Student: The target is a HAD family phosphatase from a Nocardioidaceae bacterium.

Target sequence: MLVVWDCDGVLVDTERLVTRLEAEWITALGWPLTQAEVVERFMGRSERVMSTEIERNLGRELPARWYDALRAASYELFRAELTAVDGVEQVLDLLESAGVATCVASSSGHDRLALVLEITGLAERFAGRVHSAEDVQQGKPHPDLFLHAAQQQGVPVAECVVVEDSEPGVLAGVAAGMRVLGFAGGLAPTAALEAAGSEIFERMAQLPELLGVEADGLGMQQ

Starting minibinder: RFRFFRFRFFDDDDFERLQSLYGRFLNALFNDEDNAESLLRSLAEEVEKRISSGGGSEEEIRALISILIAAAIAFWFLRNDDDDDDFDDFFRRR

The two are predicted to dock like this:
Amino acid sequence: MLVVWDCDGVLVDTERLVTRLEAEWITALGWPLTQAEVVERFMGRSERVMSTEIERNLGRELPARWYDALRAASYELFRAELTAVDGVEQVLDLLESAGVATCVASSSGHDRLALVLEITGLAERFAGRVHSAEDVQQGKPHPDLFLHAAQQQGVPVAECVVVEDSEPGVLAGVAAGMRVLGFAGGLAPTAALEAAGSEIFERMAQLPELLGVEADGLGMQQ
Amino acid sequence: RFRFFRFRFFDDDDFERLQSLYGRFLNALFNDEDNAESLLRSLAEEVEKRISSGGGSEEEIRALISILIAAAIAFWFLRNDDDDDDFDDFFRRR
């Protein structure tokens, strides 16, 4: 069995920080939005979609290099505040003890992935097993990234389980013919993850049972 | 409250002042107002004053410095009219 991890919102709690920053910066542009409104409108959407809607609502173009500045500011926010998703480190420890293979498959570029995995202390766990949309022709919701990850790790599709928190990611895993576990403990709407074809879970502590992995360190205590 | 970067500075009037300065700076910067640089200097002075007063945790100090760095980055990007910035060519995603 191979567990294929999405990164943002699944391994690392980036979505909470990024959507907060976006709400503050878009509000400062002159379009008042709350973090909840940013999540509803923009989470999981491309920079192009987001800038088009911002410009339409402002009635003007964004300042030149606004997105470059936003990205650089987000990296400083990650250095200051980013943590792993609650409970995920314990799941990763269990998978390692059980000899279960893991990898990362993310829409983010390799430079951003390296940064967020290093900040959160997860980088060594996935050394040589990080796959990016940069590695394939078509990203999520196309299956290409997940199929690429399975191929690189030498594991049949039928033995892969995807852990995702986004509708495009769930659709990609289903299109790849993989079992998909949809993480609803973050910002993503449960209904969207379920409708896309994932089995829903709300806390990382539920994953060992869903994966059929013995929680030896936890089960012996409780 | 530092909701746009940190939640650790709760219920402190000094931190409300920092949040107000940061929001006013970003607004001035993004709307091409002449006072953006002056607001950045005021933000930097307030951050320095808070750090110098002591008693802050390592996390609080890191958050204050991070706010100032983010503000300076935003200012540099939006006020730097440099024609040689092909950052797309320099930032190939891996």

Tutor: All structures and binding effects here are computed estimates, with no experimental test behind them.

Student: What does Y22F/S66D/A74N do to the binder?

Tutor: Binder Y22 hydrogen-bonds to target W25, A74 packs against that tryptophan, and S66 grazes target E76, L77 and A80. The variant is predicted to be severely damaging, with no reliable docked arrangement. Losing the hydroxyl, adding an acid near E76 and putting a polar group against W25 could each contribute.

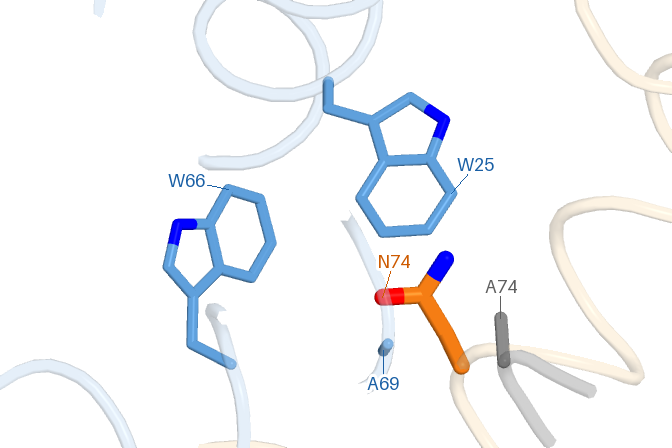
A74N is shown near target W25, W66 and A69, with the old side chain gray, the new one orange and target residues blue. Here and below, any dashes link polar atoms that lie close in one sampled model; the description keeps to bonds found in a majority of the models.

Student: And F77T/L78F?

Tutor: F77 lies against target R65, D68 and A69, and L78 against target P63 and W66. The modelled interaction gets much weaker. F78 adds target A69, but T77 loses D68, so threonine may be too small to cover this patch.

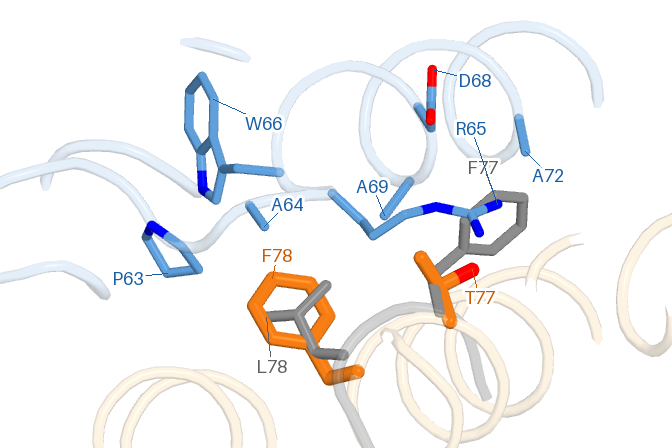
F77T/L78F is shown along target P63 to W66, D68 and A69.

Student: What about A74L/L78K?

Tutor: A74 meets target W25, and L78 meets target P63 and W66. Binding is predicted to weaken sharply, and no dependable pose emerges. Leucine may crowd the tryptophan, or lysine's charge may suit its nonpolar neighbors poorly.

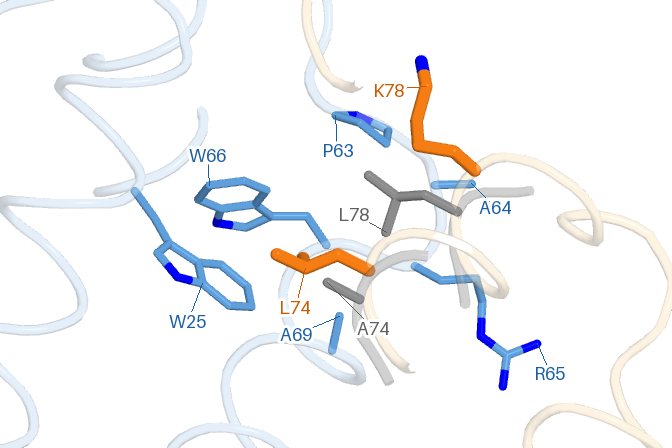
A74L/L78K is shown near target W25, P63 and W66.

Student: How does F4E/D81P fare?

Tutor: F4 makes a backbone hydrogen bond to target E24, while loop residue D81 has no lasting contact. The pair is predicted to strengthen binding, making this the best design so far. The pose shifts: P81's backbone hydrogen-bonds to target R65, E4 brushes target R16, and binder I73 gains target A69, though L78 loses W66. Proline may steady the loop, but neither replacement is tested alone.

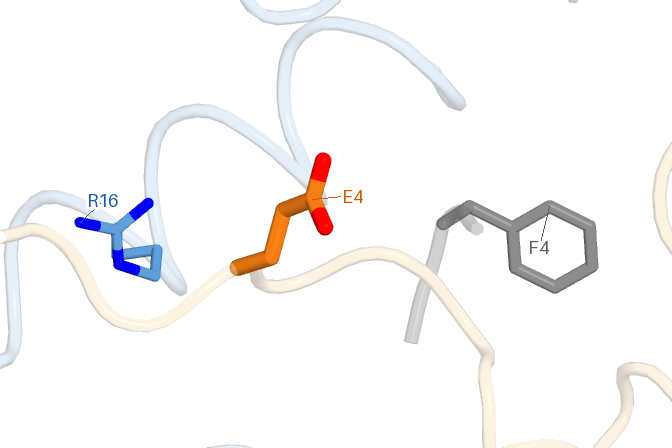
F4E is shown near target R16, with the old binder laid onto the new pose.

Student: Building on that, what about E4K/I73V/L78T?

Tutor: E4 skims target R16, I73 packs on target A69, A72, A73 and E76, and L78 on target P63. This is predicted to be highly damaging. K4 and T78 hold no contacts and V73 loses E76, although binder S66 gains a hydrogen bond to target E81. Thinner nonpolar packing is a plausible cause.

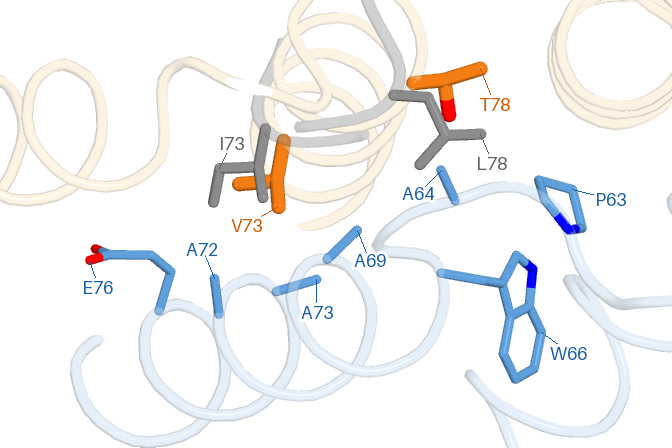
I73V/L78T is shown with target P63, A69, A72, A73 and E76.

Student: And F2L/R3S/F77A?

Tutor: F2 has no regular partner, R3 rests on target R16, and F77 covers target R65, D68, A69 and A72. The modelled interaction gets weaker. S3 loses contact, A77 hardly reaches the target, and the shifted pose costs I73 some packing. Binder F87 moves onto R65 and D68, apparently without making up for the missing ring, while binder D88 nears the like-charged D68.

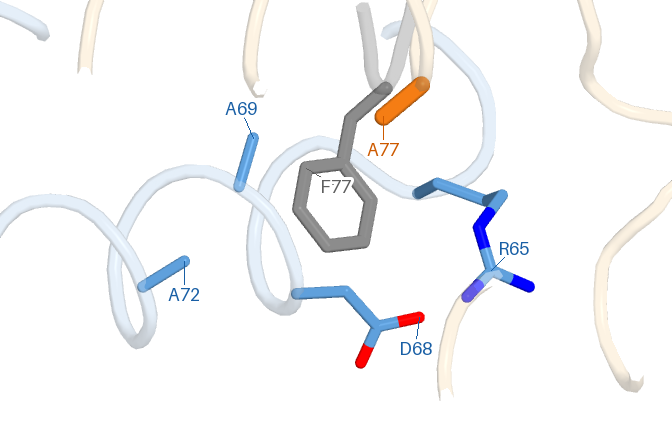
F77A is shown with target R65, D68, A69 and A72.

Student: What happens with R1Q/R3Y/D82N?

Tutor: R1 grazes target G185, R3 lies on target R16, and D82 brushes target R65. The replacements are predicted to be tolerated, with no real gain, so they are not kept. All three contacts vanish, suggesting they contribute little.

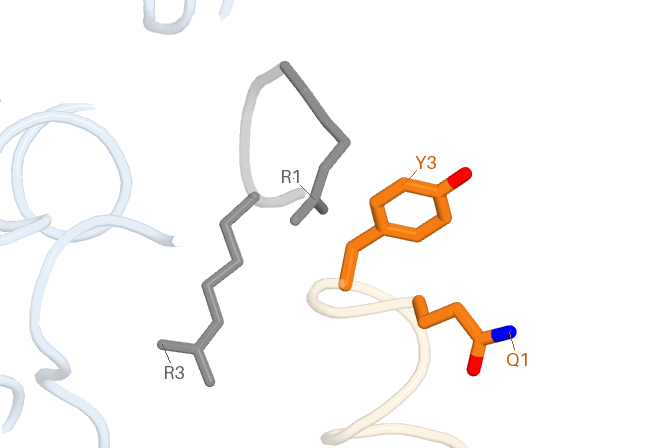
R1Q/R3Y is shown with the old binder laid onto the new pose and no target residue close enough to draw.

Student: What about R1P/L26K/P81L?

Tutor: R1 skims target G185, L26 packs against target W25 and A28, and P81 bonds to target R65. Predicted binding falls steeply, and the model finds no convincing pose. Lysine on that nonpolar patch is a reasonable suspect, though either proline change could also matter.

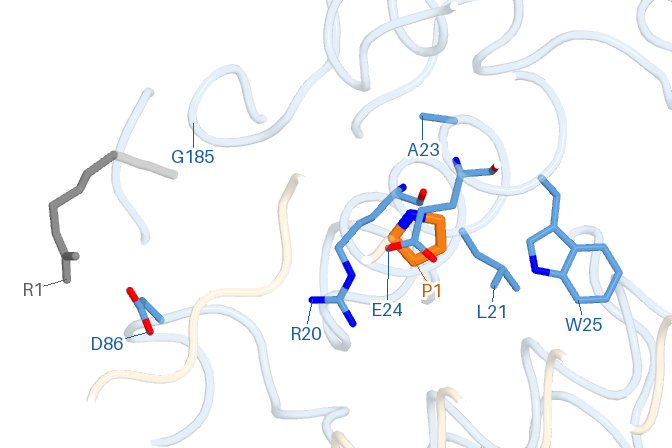
R1P is shown near target R20, E24 and G185, with the variant laid onto the earlier design's pose.

Student: And F2Q/F7Y/F77K?

Tutor: F2 has no stable contact, F7 packs on target R20, and F77 spans target R65, D68, A69 and A72. The variant is predicted to weaken binding. Y7 only grazes target E24, K77 keeps just A69 and A72, and binder I73 loses A69. A flexible lysine probably covers this surface less well than a flat ring.

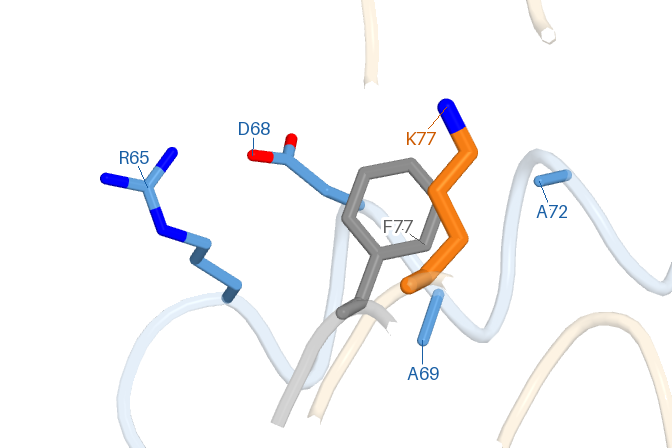
F77K is shown with target R65, D68, A69 and A72.

Student: How about R1Y/N31D?

Tutor: R1 lightly touches target G185, and N31 hydrogen-bonds to target R60. The prediction is heavily damaging, with no trustworthy pose. Aspartate might seem a natural partner for arginine, but it gives up asparagine's hydrogen-bond donor. The contacts do not settle which replacement is responsible.

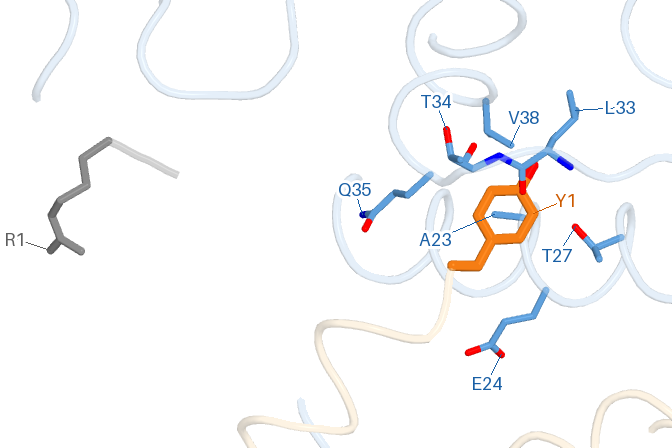
R1Y is shown near target E24, T27 and Q35, with the variant laid onto the earlier design's pose.

Student: What does R3E/D84Q do?

Tutor: R3 leans on target R16, and D84 has no consistent partner. Predicted binding is essentially unchanged, and the best design so far stands. E3 loses contact while Q84 hydrogen-bonds to target R65. Either both effects are minor or they cancel.

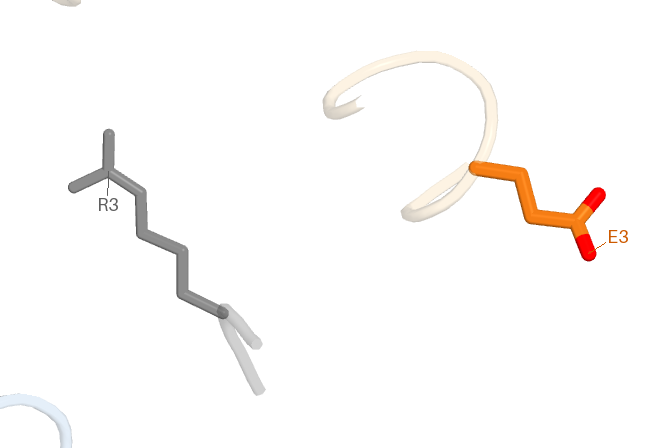
R3E is shown with the old binder laid onto the new pose and no target residue within drawing range.

Student: And R62V/I73W?

Tutor: R62 packs on target A80 and hydrogen-bonds to its backbone, while I73 sits against target A69, A72, A73 and E76. The modelled interaction weakens. V62 only brushes target R79, and W73 keeps just A72. As the pose shifts, binder S66 and A70 gain packing, but F77 loses A72. The lost hydrogen bond and tryptophan's bulk may both count.

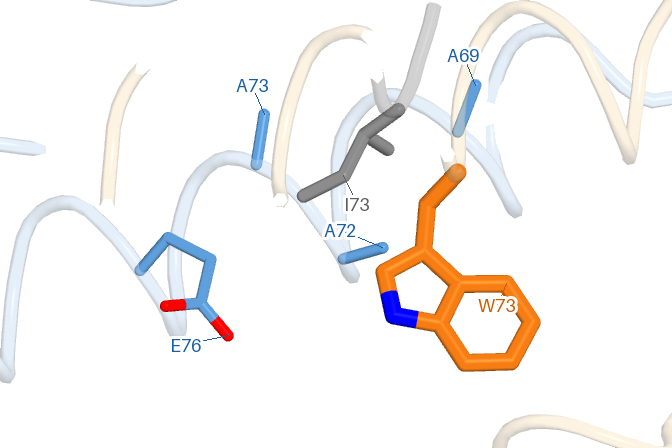
I73W is shown with target A69, A72, A73 and E76.

Student: What about R3E/L26K?

Tutor: R3 contacts target R16, and L26 lies on target W25 and A28. Binding is predicted to become far weaker, with no credible pose. Since R3E was tolerated alongside D84Q, L26K is the likely cause, putting a charge where leucine covers nonpolar surface.

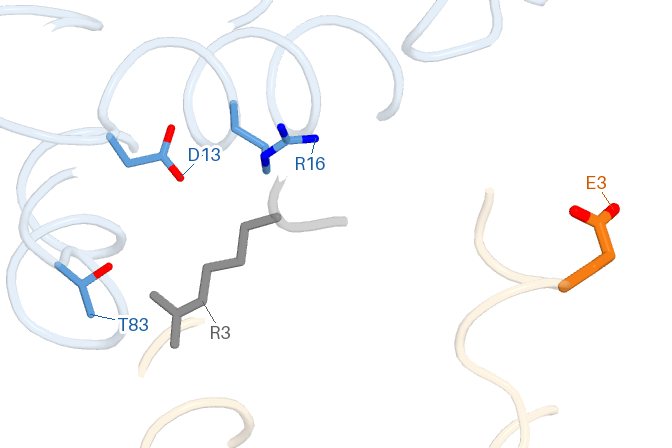
R3E is shown near target D13, R16 and T83, with the variant laid onto the earlier design's pose.

Student: And F2L/A63I/A70R?

Tutor: F2 has no settled contact, A63 grazes target E81, and A70 grazes target W25 and A73. This is predicted to be strongly advantageous and becomes the best design so far. I63 packs on E81, R70 lies along target A73, E76 and L77, and L2 brushes target T83. Longer side chains seem to fill space the alanines left open, outweighing R70's nearness to the like-charged target R20 and binder I73's loss of A69. No single replacement can be credited.

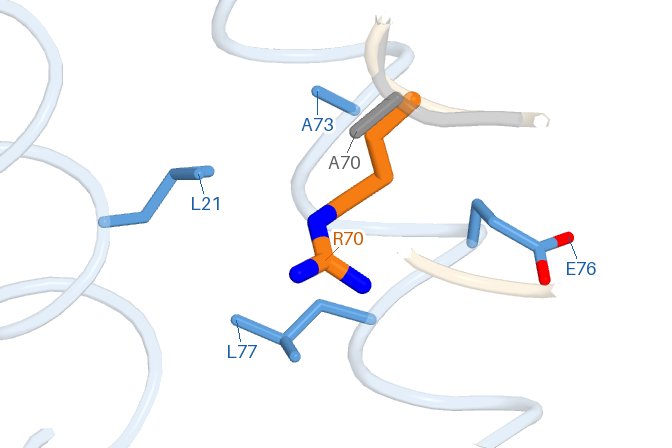
A70R is shown with target L21, A73, E76 and L77.

Student: From there, what does R3S/N31F/L78I do?

Tutor: R3 now has no steady partner, N31 hydrogen-bonds to target R60, and L78 packs on target P63. The variant is predicted to be damaging. S3 stays free and I78 keeps P63, while F31 packs on target L29 and R60 without the hydrogen bond. That lost bond is the likeliest explanation.

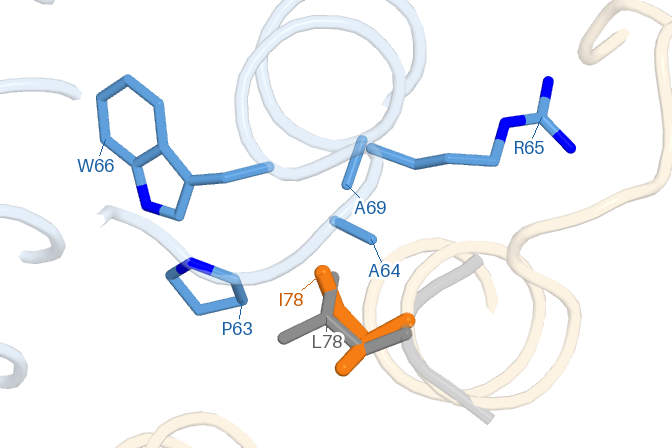
L78I is shown near target P63, R65 and W66.

Student: How about G23V/F77K/L78F?

Tutor: G23 skims target A28, F77 covers target R65, D68, A69 and A72, and L78 meets target P63. The modelled interaction gets weaker. V23 still only skims A28, and F78 spreads over P63, R65, W66 and A69, but K77 retains only A69. Binder P81 gains packing on R65, while I73 loses target A73. A ring at 78 apparently cannot stand in for one at 77.

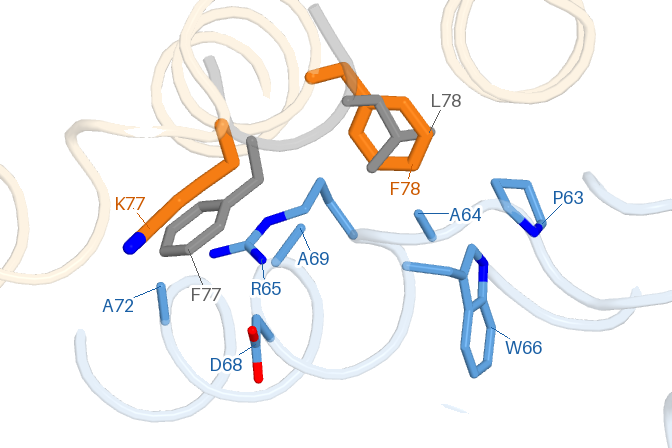
F77K/L78F is shown along target P63 to W66, D68, A69 and A72.

Student: And N31F/D82G?

Tutor: N31 bonds to target R60, and D82 now has no lasting contact. The pair is predicted to weaken binding greatly. F31 packs only on target L29 and G82 stays free. Binder L78 gains target A69, but F30 loses target W25. Phenylalanine again removes the hydrogen bond and may disturb its neighbor, while glycine could loosen the loop.

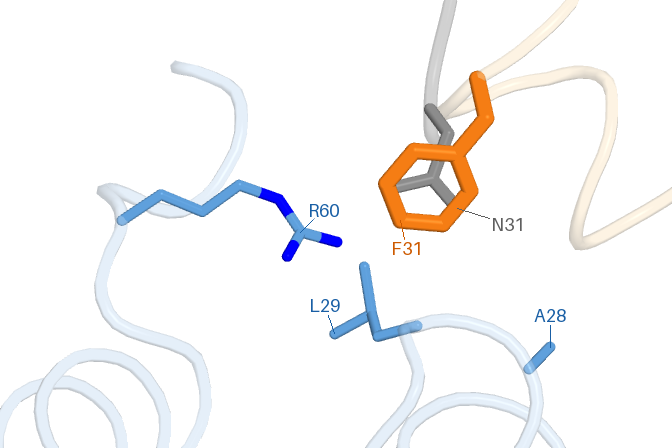
N31F is shown with target A28, L29 and R60.

Student: What about R1S/G23M/L78I?

Tutor: R1 now holds no contact, G23 grazes target A28, and L78 rests on target P63. These are predicted to be tolerated, with about equal binding, and are not carried forward. S1 stays free, M23 packs on target E24, T27 and A28, and I78 adds target W66, so extra contact need not help. Tolerance of L78I here also points to N31F as the problem in R3S/N31F/L78I.

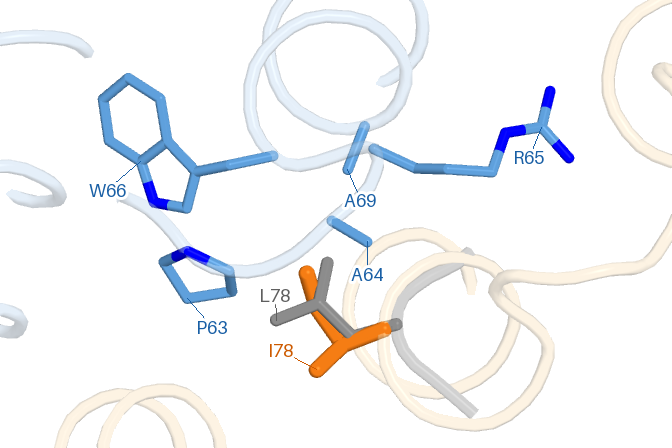
L78I is shown beside target P63, W66 and A69.

Student: Which design is best overall?

Tutor: The one carrying F4E/D81P and F2L/A63I/A70R, predicted to bind far more strongly than the start, with a confidently modelled interface.

Its sequence is: RLREFRFRFFDDDDFERLQSLYGRFLNALFNDEDNAESLLRSLAEEVEKRISSGGGSEEEIRILISILIRAAIAFWFLRNPDDDDDFDDFFRRR

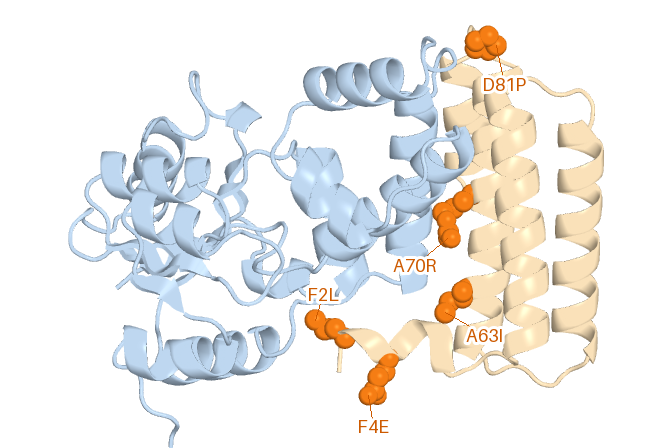
The final complex is shown with the target pale blue, the binder pale orange and side chains that differ from the start as orange spheres.

Student: So what does this target want from a binder?

Tutor: The predictions favor two binder helices covering its helical surface. Around target W25 and A28, they favor nonpolar L26 and F30 and a small A74, with hydrogen bonds from Y22 to W25, N27 to the A28 backbone, and N31 to target R60.

Along target R65 to E81, they favor aromatic F77, medium-sized I73, long side chains such as I63 and R70, and R62 reaching the target A80 backbone. Leucine or isoleucine at 78 suits target P63, and the P81 loop meets target R65. Binder positions 1 and 3 accept several side chains.

They disfavor lysine at 26 or 78, giving up the ring at 77, replacing N31, and shrinking or greatly enlarging I73. These lessons are inferred from combined replacements, so each position's share remains uncertain.